Engineer: The target is a glutaredoxin domain-containing protein with this sequence: MAKVIMYTTVTCPFCKMQKDYLNSKNIQFSEILVDENPDEAQKMIEISGQMGVPFTIITKDNGLQENILGFDKARIDAALGLANSE

The starting design is a 65-residue minibinder: SMLKRIIKLAFRLAREILKKNKGKKVKSKTLKNVILRKGTYFLDFVVTFEDGEVVPLTLFIPEPQ

The two are predicted to dock like this:
């Protein structure tokens, strides 16, 4: 099962949209609120090179990671095997 | 003004970051909302690519000291 980590902010409406989408597909995820955790904000910036949310790290069962900026539904679907999902 | 400078920076950052991440040209960027909360600006963007793909995101930019 893929591991999903999502960096968000308290006020981010697109983060809410992405969480609602993942919940609708029964995808579990961990959420890290960067506006309440400066150390985590710094970690996200070091990993991604940017300051945008949602920022999603998907680690597949084979250990490969996909780093997704924004609510990029097409990339999320592809990474989680939801493209043309049944 | 500070807000104007932050917005200009955010538009530049959004274009550069998404161009690099998607590998395709950005058609448009729409700023939907700006708030200032606890010393950080949050800017809600909706980015459309030339193929019609839409990626919404929020940039957070700490207020300069």
């Amino acid at each position: 099962m893929a591991k999903v980590i999502m960096y968000t902010t308290v006020t981010c409406p697109f983060c809410k949209m992405q969480k609602d989408y993942l919940n609708s597909k029964n995808i579990q995820f961990s959420e890290i609120l960067v506006d309440e955790n400066p150390d985590e904000a710094q970690k996200m910036i070091e990993i991604s090179g940017q300051m945008g949310v949602p920022f999603t790290i998907i680690t597949k069962d084979n250990g490969l990671q996909e780093n997704i900026l924004g609510f990029d539904k097409a990339r999320i679907d592809a990474a989680l095997g939801l493209a043309n999902s049944e | 003004s500070m807000l104007k400078r932050i917005i200009k920076l955010a538009f530049r950052l959004a274009r550069e970051i998404l161009k690099k991440n998607k590998g395709k040209k950005v058609k448009s960027k729409t700023l939907k909302n700006v708030i200032l909360r606890k010393g950080t600006y949050f800017l809600d963007f909706v980015v459309t690519f030339e193929d019609g793909e839409v990626v919404p995101l929020t940039l957070f930019i700490p207020e300069p000291q």

Where do they meet?

Analyst: The structures here are computed, and every effect on binding is a judgement drawn from a predicted interface rather than a measurement. The site is mostly loops, around target residues T9 to C12, Q50 to V53 and G70 to D72, bordered by helical residues such as P13, F14, D35 and R75 and by L69 on a strand. The binder's third strand runs across it, with P56, T58 and F60 making backbone hydrogen bonds to target F71, V53 and M51, respectively. The binder's first helix lies against target L69 and D72, while its first two strands reach T9, T11, P13, F14 and D35.

Engineer: Call the best design so far the template, and compare each candidate with it. What does A10G do in the binder's first helix?

Analyst: It is predicted to be neutral, so the template stays. Neither alanine nor glycine has a lasting contact with the target here. Glycine generally makes a helix less stable, but no such cost shows in the ranking.

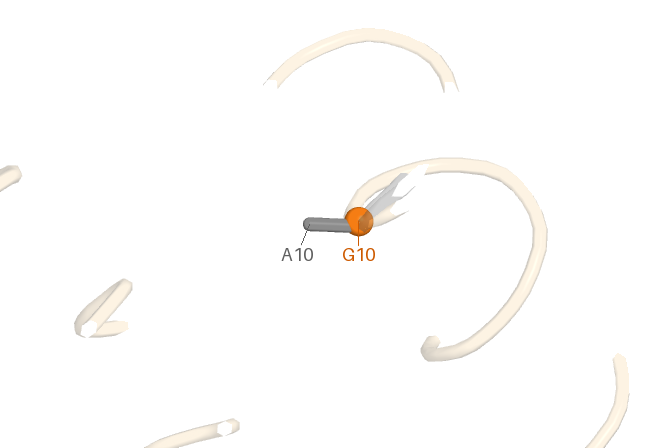
Binder replacement A10G is shown with the old side chain gray and the new residue orange, while target residues, otherwise blue, are too distant to appear. Each close-up shows one of several predicted models, with close polar atoms joined by dashes; the description keeps to bonds found in a majority of the models.

Engineer: What about T58I, in the third strand?

Analyst: That candidate ranks far worse. T58 rests against target V53 and pairs with its backbone, whereas the isoleucine version cannot be placed on the target with confidence. Isoleucine trades the hydroxyl for a larger hydrocarbon group, which may fit poorly, but there are no reliable new contacts to confirm that.

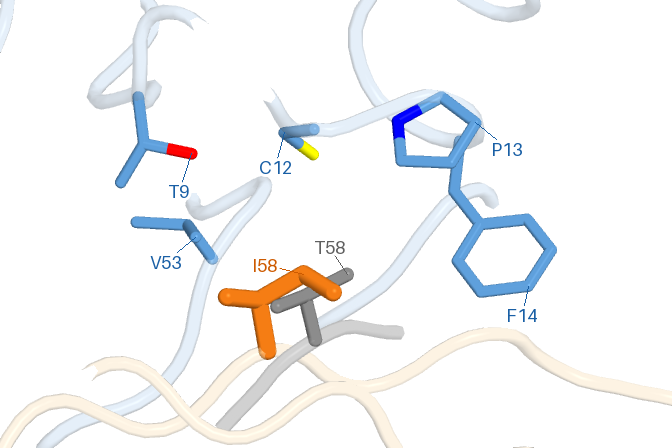
Binder replacement T58I is shown with target T9, C12, P13, F14 and V53.

Engineer: And T58W at the same position?

Analyst: It is expected to be a far weaker binder, and T58 stays. Again no dependable bound arrangement emerges to compare with threonine's hold on target V53. A plausible inference is that the bulky indole crowds the place where the strand meets the target.

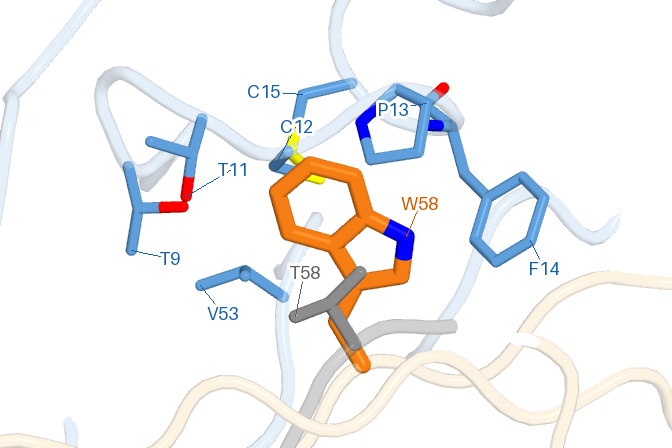
The T58W candidate is laid onto the template's pose, beside target T9, T11, C12, P13, F14, C15 and V53.

Engineer: How does F42Y fare in the second strand?

Analyst: It is predicted to be beneficial and enters the template. Both rings lie against target T9, so the contacts do not explain the gain. Tyrosine's added hydroxyl may suit the polar surroundings, which include target T11 and D35.

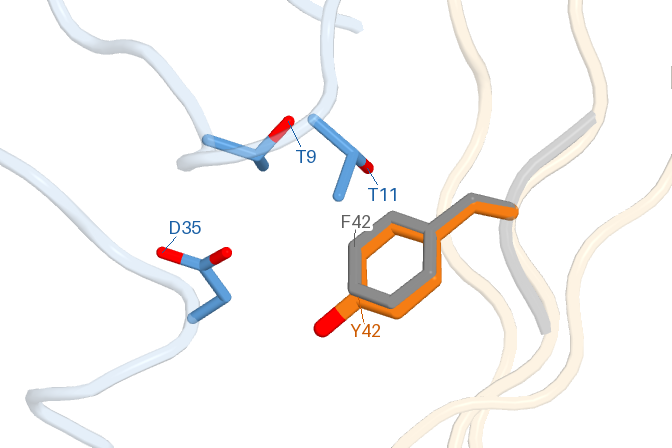
Binder replacement F42Y is shown near target T9, T11 and D35.

Engineer: With Y42 in place, what does L18M do in the first helix?

Analyst: This candidate ranks better and becomes the template. Methionine keeps leucine's hydrophobic contact with target L69. Elsewhere, binder N21 gains a hydrogen bond to target R75 and binder T58 meets target C12, while binder I17 loses touch with L69. The flexible, unbranched side chain may let the interface settle a little differently.

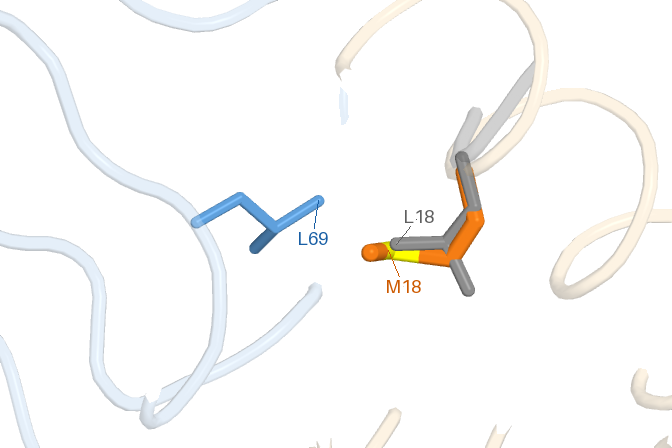
Binder replacement L18M is shown beside target L69.

Engineer: What happens with T58Y on that template?

Analyst: The replacement is predicted to be damaging and is not kept. Tyrosine preserves threonine's contacts with target C12 and V53, including the backbone bond. It also touches target T11 and P13 and hydrogen bonds to both the side chain and backbone of T11. Further off, binder I17 and N21 gain contacts with target L69, and binder L57 with target G52.

Against that, binder R37 loses a salt bridge to target E36, binder D44 leaves target P13, and binder F60 leaves target V53. Making room for the ring may disturb neighbours that matter more than the added contacts.

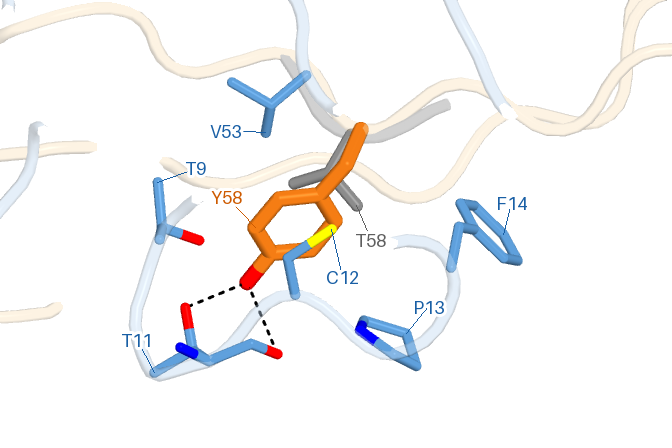
Binder replacement T58Y is shown among target T9, T11, C12, P13, F14 and V53.

Engineer: What about N21A, in the first helix?

Analyst: It is expected to be a stronger binder, so A21 joins M18 and Y42 in the template. Asparagine touches target L69 and hydrogen bonds to target R75. Alanine still touches L69 and bonds to R75 through its backbone, so that link needs no side-chain amide. Binder I17 also regains L69. A small, nonpolar residue that favors helices probably sits more comfortably beside this leucine.

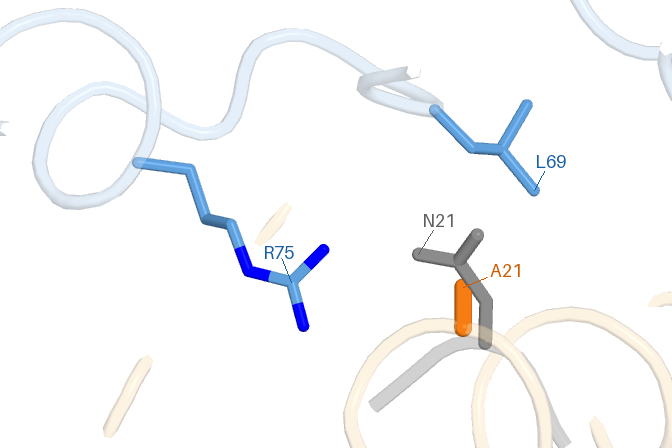
Binder replacement N21A is shown with target L69 and R75.

Engineer: And K25R, in the loop after that helix?

Analyst: It ranks about the same, and K25 stays. The positive charge is conserved, and neither side chain engages the target consistently.

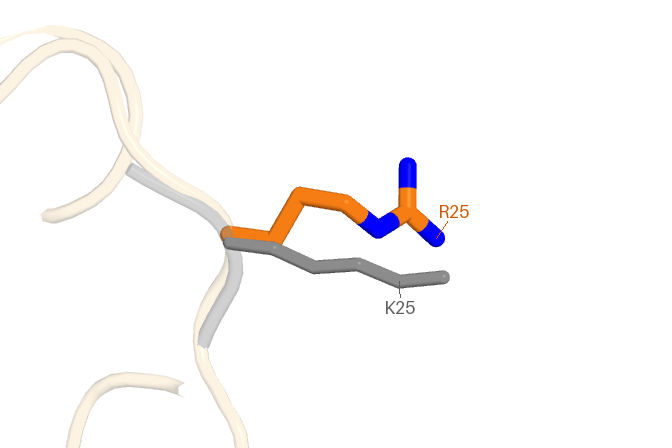
Binder replacement K25R is shown with no target residue close enough to draw.

Engineer: How does A10G behave on the current template?

Analyst: It is again predicted to be neutral and is not carried forward. With either residue, the position still has no steady partner on the target.

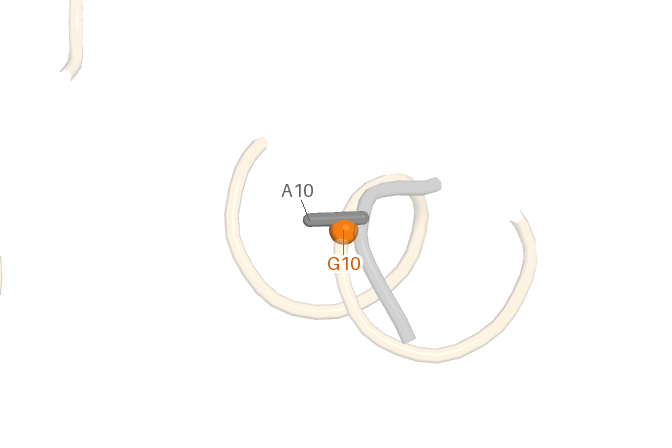
Binder replacement A10G is shown with no target residue in drawing range.

Engineer: What does the loop replacement V26I do?

Analyst: It is predicted to be tolerated, with no gain, so V26 remains. Neither branched side chain holds a contact with the target. Binder V46 does come against target F14, but that leaves the ranking about where it is.

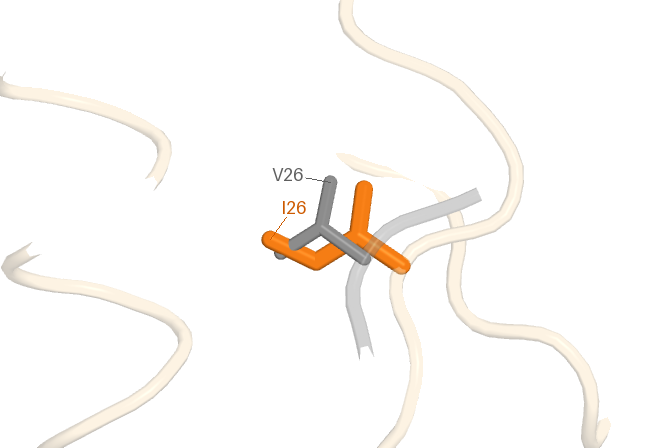
Binder replacement V26I is shown without target residues, none being near enough.

Engineer: What about I35H, in the first strand?

Analyst: The candidate ranks level with the template, which keeps I35. Isoleucine leans on target T11, whereas histidine hydrogen bonds to it. Threonine offers both a methyl and a hydroxyl, so it may accept a nonpolar or polar partner about equally.

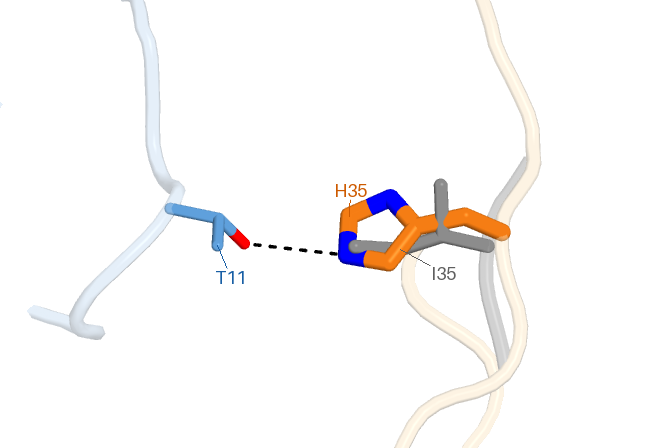
Binder replacement I35H is shown next to target T11.

Engineer: And K22E, in the first helix?

Analyst: That is predicted to be deleterious, so K22 stays. Lysine lies against target D72 and forms a salt bridge with it. Glutamate instead puts a negative charge beside that aspartate. It finds its own salt bridge to target R75, but this apparently cannot make up for turning the attraction to D72 into repulsion.

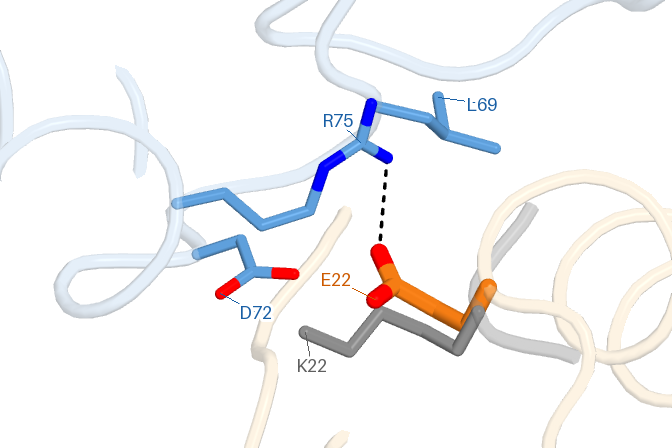
Binder replacement K22E is shown with target L69, D72 and R75.

Engineer: How does I17K fare in the same helix?

Analyst: It is predicted to be neutral and is not adopted. Isoleucine touches target Q50 and L69. Lysine keeps Q50 and hydrogen bonds to the backbone of target G49, but it gives up L69, as does binder A21. The polar gain and hydrophobic losses may roughly cancel.

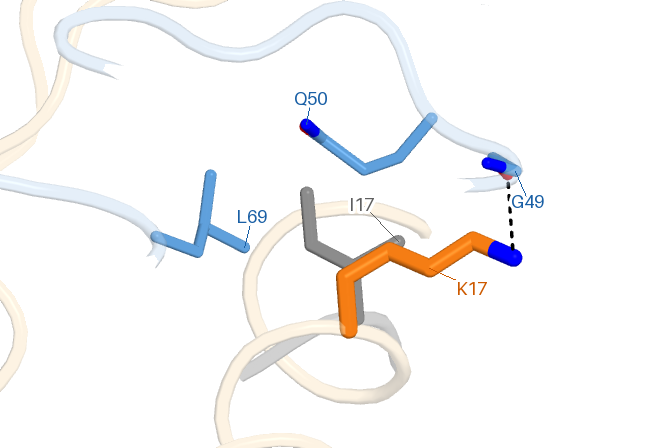
Binder replacement I17K is shown near target G49, Q50 and L69.

Engineer: What does F45I do in the second strand?

Analyst: Binding is expected to be about unchanged, and the template keeps F45. Both side chains only graze target F14, so the aromatic ring probably contributes little to the interface.

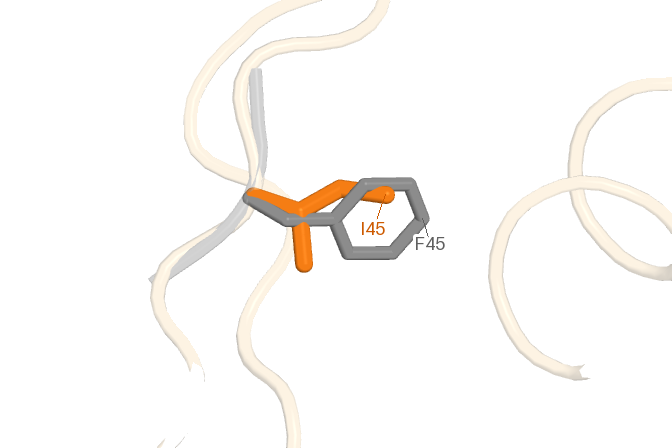
Binder replacement F45I is shown with no target residue near enough to include.

Engineer: What about L57H, in the third strand?

Analyst: This candidate is expected to be a weaker binder, so L57 remains. Leucine nestles against target L69, while histidine loses that contact and merely brushes target F14, V53 and G70. A polar ring seems a poor substitute in the hydrophobic cluster around L69.

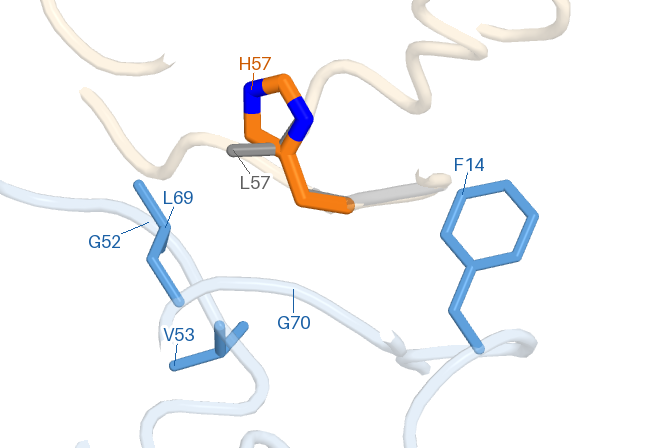
Binder replacement L57H is shown with target F14, G52, V53, L69 and G70.

Engineer: And T58I, now that the template carries M18, A21 and Y42?

Analyst: It ranks far worse here too, and T58 stays. This time the contacts can be read: isoleucine keeps target C12 and V53, including the backbone bond, and adds target F14. However, binder A21 separates from target L69, binder I35 from target T11, and binder D44 from target P13. Such scattered losses suggest that extra bulk here shifts how the whole binder sits. Size alone is not the explanation, since tyrosine is larger yet costs less on its own template, perhaps because it can hydrogen bond to T11.

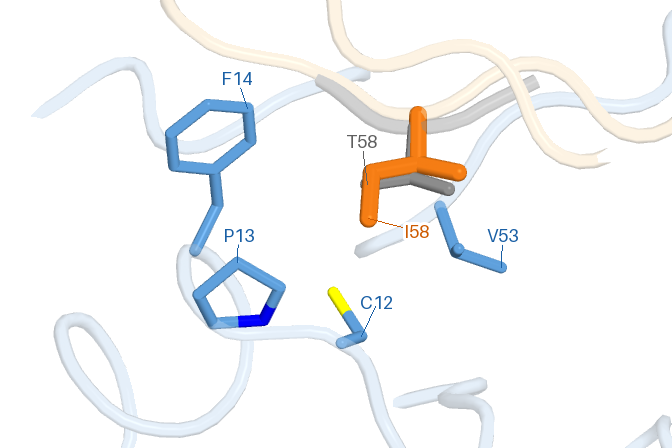
Binder replacement T58I is shown beside target C12, P13, F14 and V53.

Engineer: Which design ranks best overall?

Analyst: The one combining L18M, N21A and F42Y. It ranks far better than the start, and its interface is predicted with confidence.

Its sequence is: SMLKRIIKLAFRLAREIMKKAKGKKVKSKTLKNVILRKGTYYLDFVVTFEDGEVVPLTLFIPEPQ

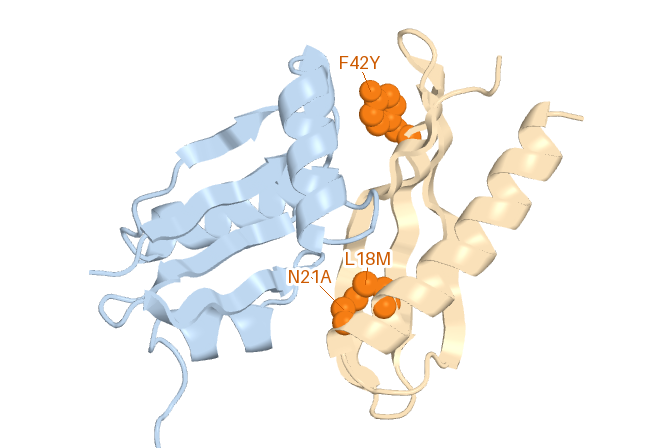
The whole final complex is shown with the target pale blue, the binder pale orange, and the side chains changed by L18M, N21A and F42Y as orange spheres.

Engineer: So what does this target want from a binder?

Analyst: The predictions favor a strand whose backbone pairs with target F71, V53 and M51 through binder P56, T58 and F60, with the F60 ring against a hydrophobic patch that includes target V34 and M44. Of those binder positions only 58 is varied, and small, polar threonine outranks isoleucine, tyrosine and tryptophan.

Around target L69 they favor nonpolar binder side chains: flexible M18, small A21 and L57. Binder position 22 does better with a positive charge facing target D72, and position 42 with tyrosine, which in the final design touches target T9 and D35. Binder R37 pairs with target D35 and E36, though no replacement tests its contribution. Binder positions 17 and 35 tolerate polar residues that make a hydrogen bond, and the replacements away from the interface change little.

The predictions argue against extra bulk at binder position 58, histidine at 57 and a negative charge at 22, even when the replacement brings new contacts of its own.